# Designing a minibinder for a YlxR family protein

How can a small helical binder grip a surface that mixes positive charge, exposed backbone and nonpolar patches? Covering polar groups costs them their water, so they generally need new partners, while nonpolar groups need a close fit. This site, on a YlxR family protein from Candidatus Stercoripulliclostridium, poses both problems. All structures and binding outcomes here are computed predictions, not laboratory measurements.

Target sequence: MYTPERMCAVCRKRLPKEKLLRIAVNSDGVRVDFSGKLQGRGAYLCKDSACIDKCIKKRMLERILKTEVPSQIYETLQSVRNGQEKAE

Starting binder, 65 residues: HMSFAEELQKNMQLFLDDIAELAATEKFLAGGGGSKDDFAYQQYKQIRKDIKNFRPYMKEVMKLL

Structure prediction before any mutation:
């Protein structure tokens, strides 16, 4: 089985790519990539609440990606978190 | 259950996706985007490691043919 891994940008654990949330950077800007099909380089986060919450609270994506990150990206991450809390 | 062909197609696509992300990461790093301690450098190394693992995967697949 071919199992590509990525490192979570917050906790630095290495996990299968499919277990992580991707934020892609390409010519269209910064996007949260739910399908995994967006082109560009990426930052990856554990889907667990601690990593997503820390990323939002500390606004970590600009340092990680070395580019401007619209606040809409963090709003999208917050929506992911809100969905996780409701699914309990 | 995923068939043999469906699994192979999935893994081929994952490999192609890694090649594309490697190219994008290389372009960023070539533009002066980071040092060895940067996240992008760590990601570049990880993608290269994953791509190397495609060869043993394909050897395993060929045994089944």
């Amino acid at each position: 089985m071919y199992t590509p891994e990525r490192m979570c940008a917050v906790c630095r654990k290495r996990l299968p790519k499919e277990k992580l949330l991707r934020i892609a950077v390409n010519s269209d800007g910064v996007r949260v990539d739910f399908s995994g099909k967006l082109q560009g380089r990426g930052a990856y986060l554990c889907k667990d609440s601690a990593c997503i919450d820390k990323c939002i609270k500390k606004r970590m994506l600009e340092r990680i990606l070395k580019t401007e990150v619209p606040s809409q990206i963090y709003e999208t991450l917050q929506s992911v978190r809100n969905g996780q809390e409701k699914a309990e | 259950h995923m068939s043999f062909a469906e699994e192979l197609q999935k893994n081929m696509q994952l490999f192609l996706d890694d090649i594309a992300e490697l190219a994008a990461t290389e372009k960023f790093l070539a533009g002066g985007g980071g040092s060895k301690d940067d996240f992008a450098y760590q990601q570049y190394k990880q993608i290269r490691k994953d791509i190397k693992n495609f060869r043993p995967y394909m050897k395993e697949v060929m045994k089944l043919l």

The binder meets the target with two helices. Each variant is built from and compared with the running best, initially the starting design. Mutations are always in the binder, and target residues are labelled as such.

## The target's strands and N-terminal tail

Problem: Does F39->L make a worse binder than the running best?

Solution: No, predicted binding is about the same. In helix 2, F39 rests against target M7, A9, A43 and I64. Leucine reaches only target M7 and A9, which apparently suffices here. The running best stays.

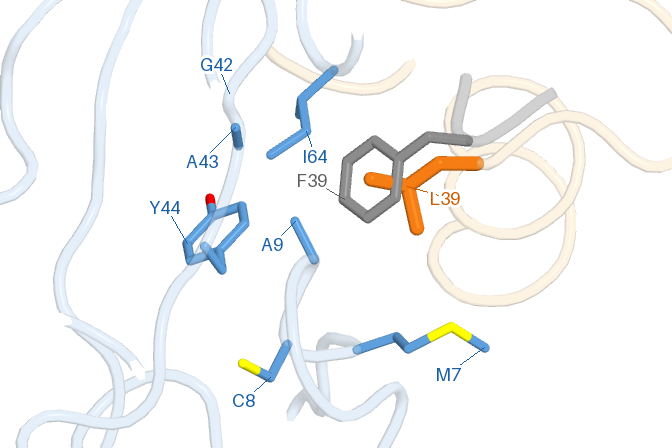
F39->L beside target M7, A9, A43 and I64, with the old side chain gray, the new one orange and target residues blue. The close-ups each come from a single predicted structure, whose polar contacts are dashed; the text goes by what most predictions agree on, which may be fewer bonds.

Problem: True or false: D18->R, N53->H and E60->K together would boost affinity.

Solution: False; predicted affinity falls sharply. D18, in helix 1, hydrogen-bonds to target Y2 and forms salt bridges with target R6 and K17. Arginine puts positive charge beside those positive residues, a likely source of repulsion, though it is not tested alone. Binder H53 meets target Y2, while position 60 stays off the interface.

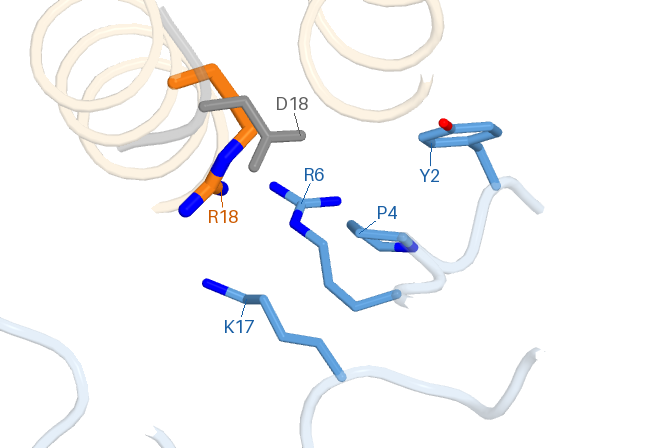
D18->R beside target Y2, P4, R6 and K17.

Problem: If built, would the Q43->A variant beat the running best?

Solution: Probably not; they come out even. Q43, in helix 2, lies against target R6 and Y44 and hydrogen-bonds to the target G42 backbone. Alanine gives all this up, suggesting that glutamine gains little over being in water.

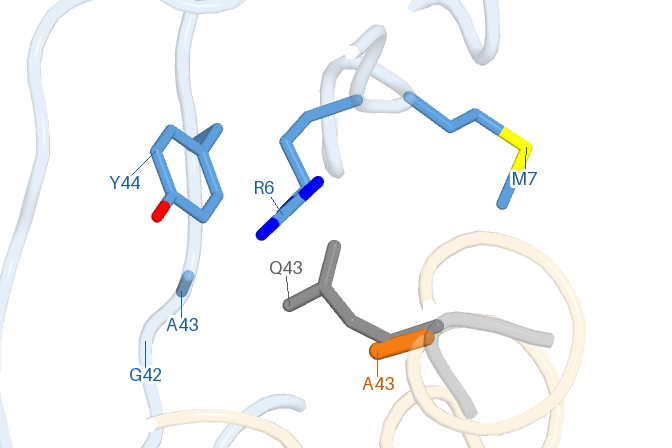
Q43->A beside target R6, G42 and Y44.

Problem: Estimate whether combining L14->R, Q46->E and F54->K improves, impairs or maintains binding.

Solution: It likely impairs binding. The binder's new arginine still touches target Y2 and P4, adding a backbone hydrogen bond and a salt bridge to target E18. E46 pairs with target R14, and K54 stays against target Y2. Despite the new pairs, charges replacing nonpolar side chains may cover the target's tail poorly.

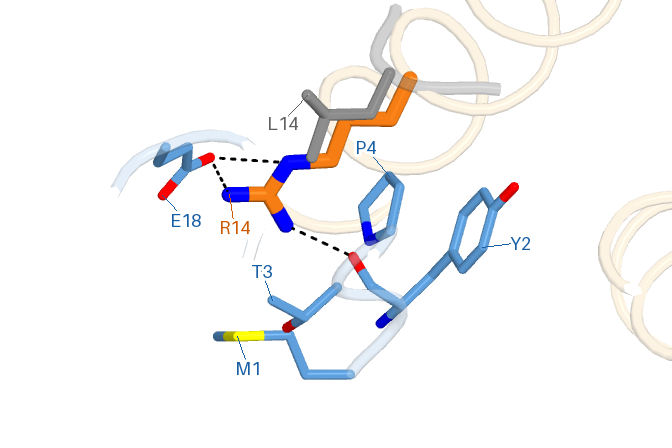
L14->R beside target Y2, P4 and E18.

Problem: Is the binder worse after Q43->S than the running best?

Solution: No, computed binding is about level. Serine merely grazes target G42 and loses glutamine's contacts with target R6 and Y44. As with alanine, those contacts seem dispensable.

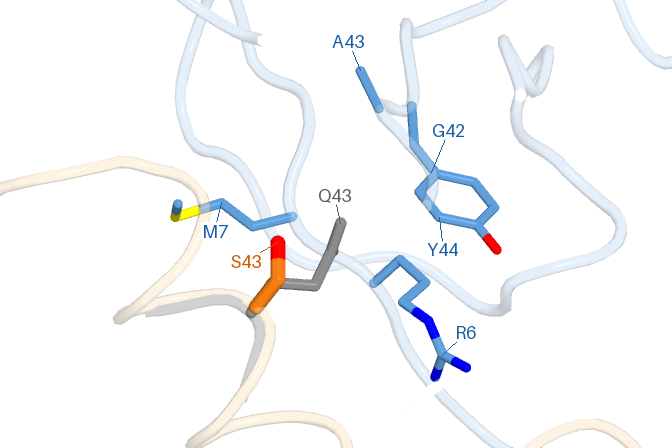
Q43->S beside target R6, G42 and Y44.

Problem: True or false: E7->K, L14->M and I47->T would raise affinity.

Solution: False; modelled affinity drops. Binder position 7 loses a faint touch on target M1. M14 still meets target Y2 and P4, and T47 still meets target R6. Such similar contacts leave the loss unexplained.

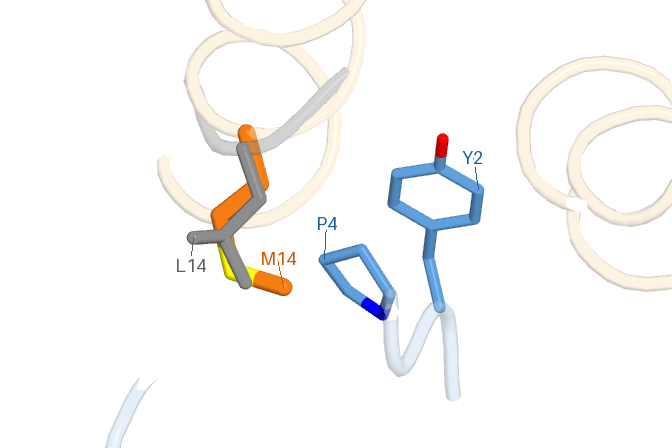
L14->M beside target Y2 and P4.

Problem: Would a variant with L14->V, Q46->M and F54->L outdo the running best?

Solution: Probably not; it is predicted to fall short. V14 keeps leucine's partners. M46 spreads over target E5, R6, M7 and R14 but loses glutamine's hydrogen bond to that R14. L54 hardly reaches target Y2, where the phenylalanine ring rested. Either loss could contribute.

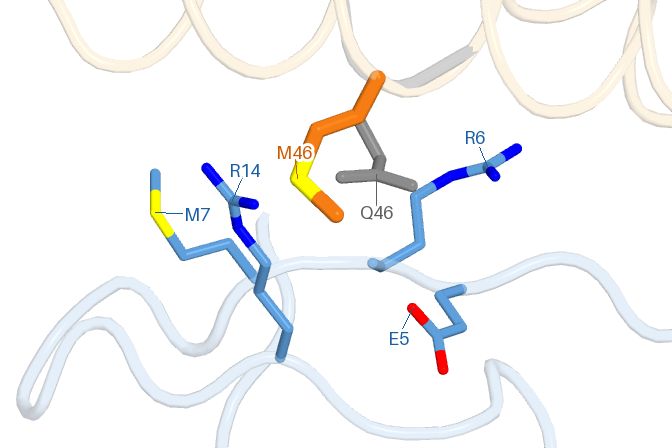
Q46->M beside target E5, R6, M7 and R14.

Problem: Does D50->V improve, impair or maintain binding?

Solution: It likely maintains binding. D50, in helix 2, forms a salt bridge with target R6 and hydrogen bonds involving target Y2 and E5. Valine retains only the contact with target P4. Binder Q46 shifts to bond with the target M7 backbone, which may compensate. The starting design remains the running best.

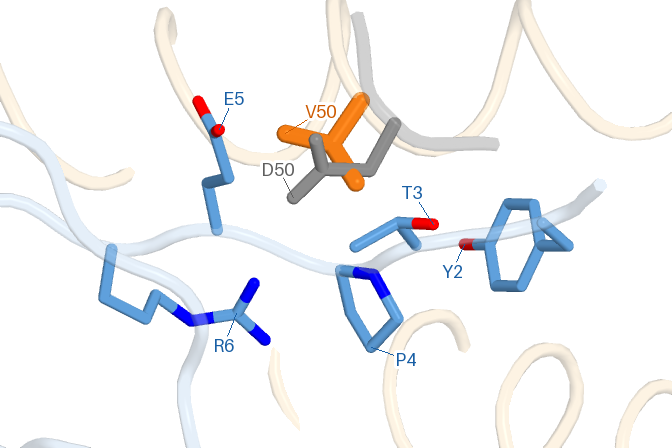
D50->V beside target Y2, P4, E5 and R6.

## The basic cluster and neighboring nonpolar surfaces

Problem: Do D18->K, F39->H and I47->V make a worse binder?

Solution: Yes, far worse by prediction, and no reliable bound arrangement emerges. Lysine would face target R6 and K17, histidine would bring polarity to the patch around target A9, and valine would shorten a contact with target R6. Charge repulsion is again plausible, but the effects cannot be separated.

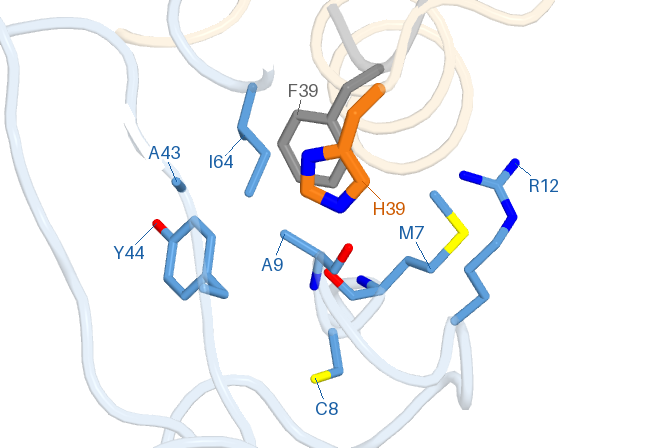
F39->H, overlaid on the earlier design's pose, beside target M7, A9, A43 and I64.

Problem: True or false: N11->F would strengthen binding.

Solution: False; predicted binding weakens. In helix 1, both asparagine and phenylalanine lie against target Y2. The larger ring finds no new partner, and the contacts do not explain the decline.

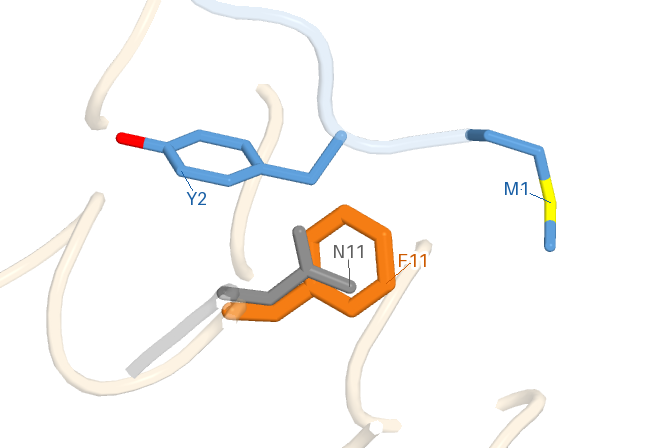
N11->F beside target M1 and Y2.

Problem: Assuming F39->Y were built, would it beat the running best?

Solution: Most likely, yes. Tyrosine preserves the ring's contacts with target M7, A9, A43 and I64 and adds hydrogen bonds to the backbone of target M7 and Y44. Its hydroxyl probably satisfies polar groups at the edge of this nonpolar patch. Binder Q43 also switches its bond from target G42 to M7. This variant becomes the running best.

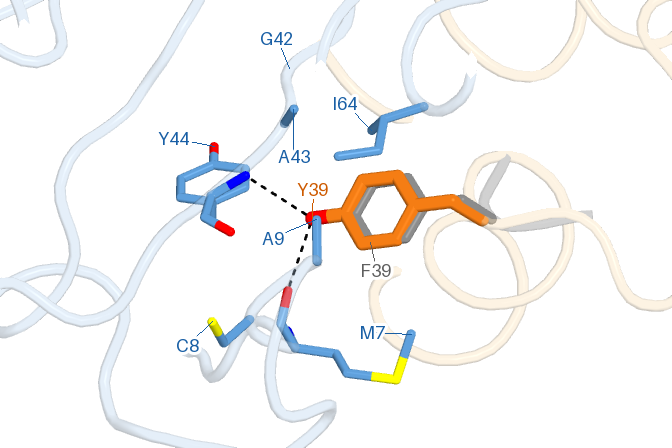
F39->Y beside target M7, A9, A43, Y44 and I64.

Problem: Estimate the joint effect of E7->K, L14->V and Y57->F on binding.

Solution: They likely impair it. K7 has no lasting partner, and V14 still touches target Y2 and P4. In helix 2, F57 keeps target M1 but loses target Y2. Poorer coverage of the tail may matter, although binder N11 and D18 gain contacts there.

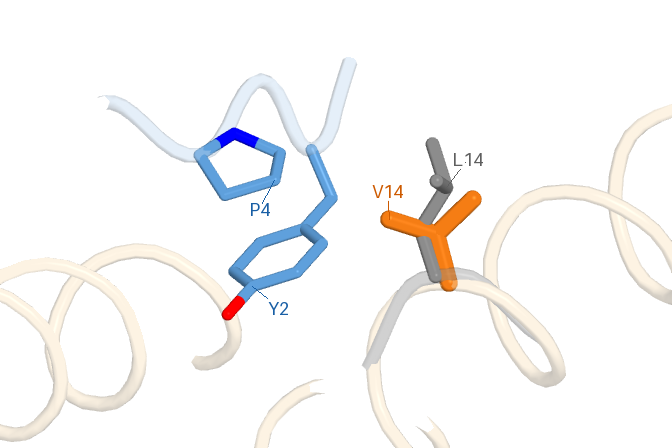
L14->V beside target Y2 and P4.

Problem: Is the binder worse after D17->H, D18->S and Q43->I?

Solution: No, it is predicted to bind better. Binder D17 only brushed target K17, whereas histidine hydrogen-bonds to the backbone of target G36 and L38 and leans on target K37. S18 surrenders aspartate's salt bridges without introducing positive charge. I43 trades a bond to the target M7 backbone for packing against target R6 and Y44, and binder Q46 takes up that bond. The new loop contact and nonpolar packing may both help, but neither is isolated. All three mutations join Y39 in the running best.

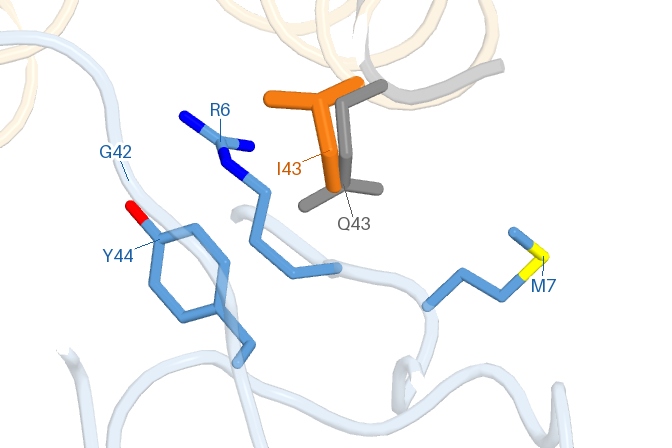
Q43->I beside target R6, M7, G42 and Y44.

## Where the helices cross the target's strands

Problem: True or false: D38->Q, Y39->L and F54->L would boost affinity.

Solution: False; computed affinity drops steeply. Q38, in the binder's loop, loses the salt bridge to target K66. L39 loses tyrosine's backbone bonds and touches only target A9 and I64, while L54 still meets target Y2. Leucine matched phenylalanine at 39 earlier, so the cost may lie in losing the hydroxyl or in the accompanying mutations.

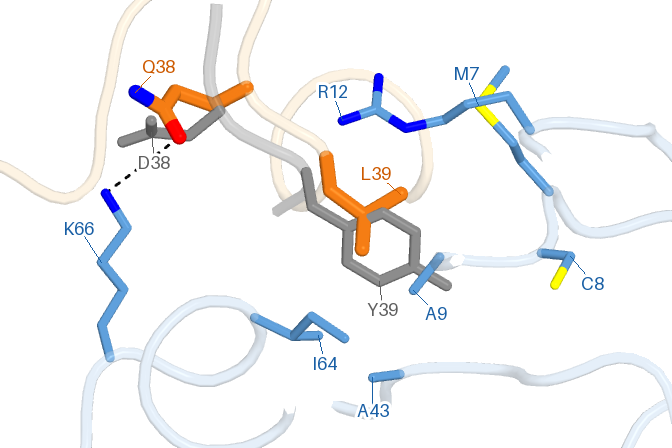
Y39->L and D38->Q beside target M7, A9, I64 and K66.

Problem: Would the D50->S variant surpass the running best?

Solution: Probably not; it falls far short, with no dependable predicted complex. Serine cannot replace aspartate's salt bridge to target R6. Valine was tolerated earlier, perhaps because it packs better against target P4, or because binder D18 was then still present to pair with target R6.

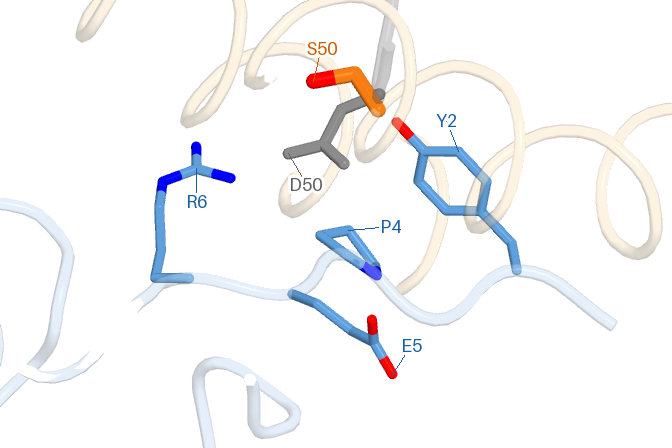
D50->S, overlaid on the earlier design's pose, beside target Y2, P4 and R6.

Problem: Do F15->H, E21->I and Y39->L improve, impair or maintain binding?

Solution: They likely impair it severely, leaving the binder's placement uncertain. F15 only skimmed target Y2. E21, in helix 1, formed salt bridges with target R6 and R22 and a hydrogen bond with target Y44, none possible for isoleucine. Removing these along with Y39's backbone bonds plausibly undermines both helices.

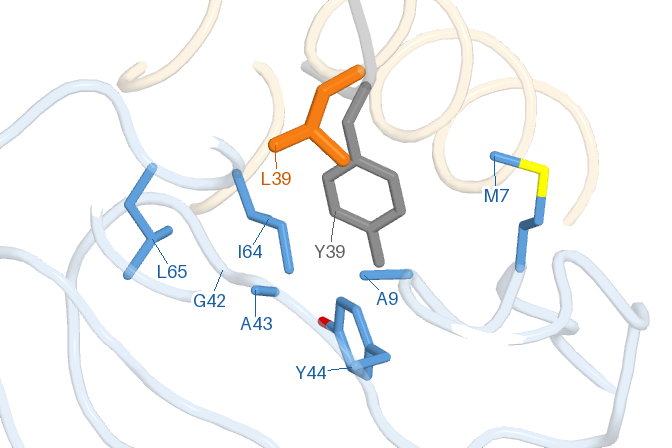
Y39->L, overlaid on the earlier design's pose, beside target M7, A9, A43 and Y44.

Problem: Does Q46->R leave a worse binder than the running best?

Solution: Yes, predicted binding is much worse, and the model finds no convincing fit. Q46 rested on target R6 and M7 and bonded to the latter's backbone. Arginine would put a bulky positive group near target R6 and R14, probably causing repulsion or crowding.

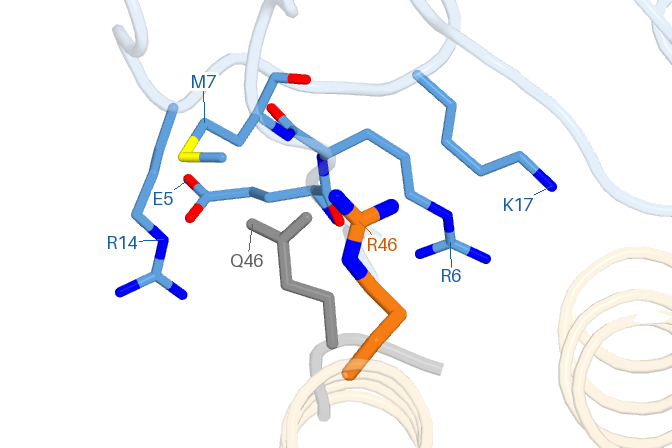
Q46->R, overlaid on the earlier design's pose, beside target R6, M7 and R14.

Problem: True or false: Y39->I would increase affinity.

Solution: False; expected affinity plunges, and no trustworthy bound structure results. Isoleucine cannot make tyrosine's bonds to the backbone of target M7 and Y44. Since leucine was tolerated in the starting design, isoleucine's branching near its backbone, or this design's greater reliance on Y39, may also matter.

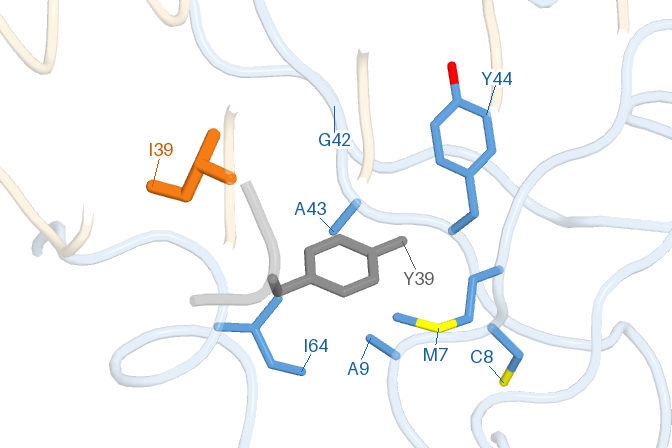
Y39->I, overlaid on the earlier design's pose, beside target M7, A9, Y44 and I64.

Problem: Would a variant with A24->I, Q46->D and E60->Y beat the running best?

Solution: Probably not; they are predicted to be even. I24 meets target G40 and R41, as alanine did, and Y60 stays off the interface. D46 keeps the bond to the target M7 backbone and adds a salt bridge with target R14. That charge seems compatible, but the set brings no net gain and is not kept.

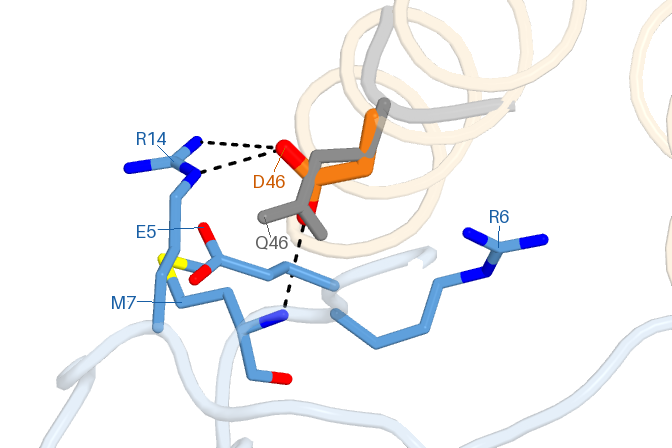
Q46->D beside target E5, R6, M7 and R14.

## What this target wants

The best design overall carries F39->Y, D17->H, D18->S and Q43->I. It is predicted to bind better than the start, with a confidently modelled interface.

Final sequence: HMSFAEELQKNMQLFLHSIAELAATEKFLAGGGGSKDDYAYQIYKQIRKDIKNFRPYMKEVMKLL

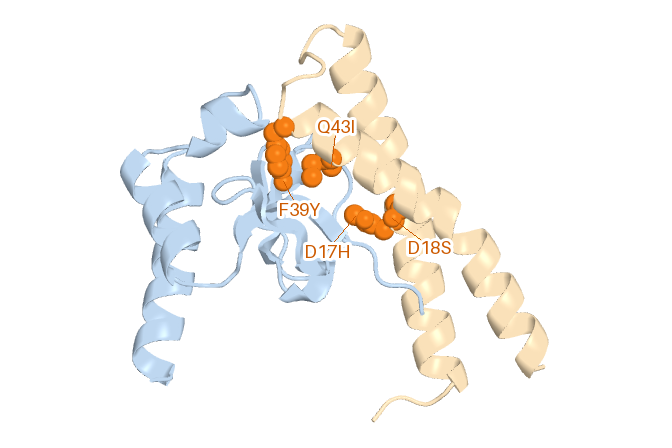
The final complex, with the target pale blue, the binder pale orange and side chains that differ from the start as orange spheres.

The predictions most clearly favor tyrosine at binder position 39, where a ring covers the nonpolar patch and a hydroxyl reaches the target's backbone. They also favor H17, S18 and I43 as a set, with histidine engaging a target loop and isoleucine resting on target R6 and Y44.

Around the target's arginines, the predictions favor keeping acidic E21 and D50, with glutamine or possibly aspartate at 46. Binder L14, F54 and Y57 cover the target's tail, and every variant altering them fares worse, though always alongside other mutations. Binder A24, F28 and D38 complete the interface near target R41 and K66.

The changes to avoid are positive charge at binder position 46 and probably 18, phenylalanine at 11 and, in the final design, serine at 50 or isoleucine at 39.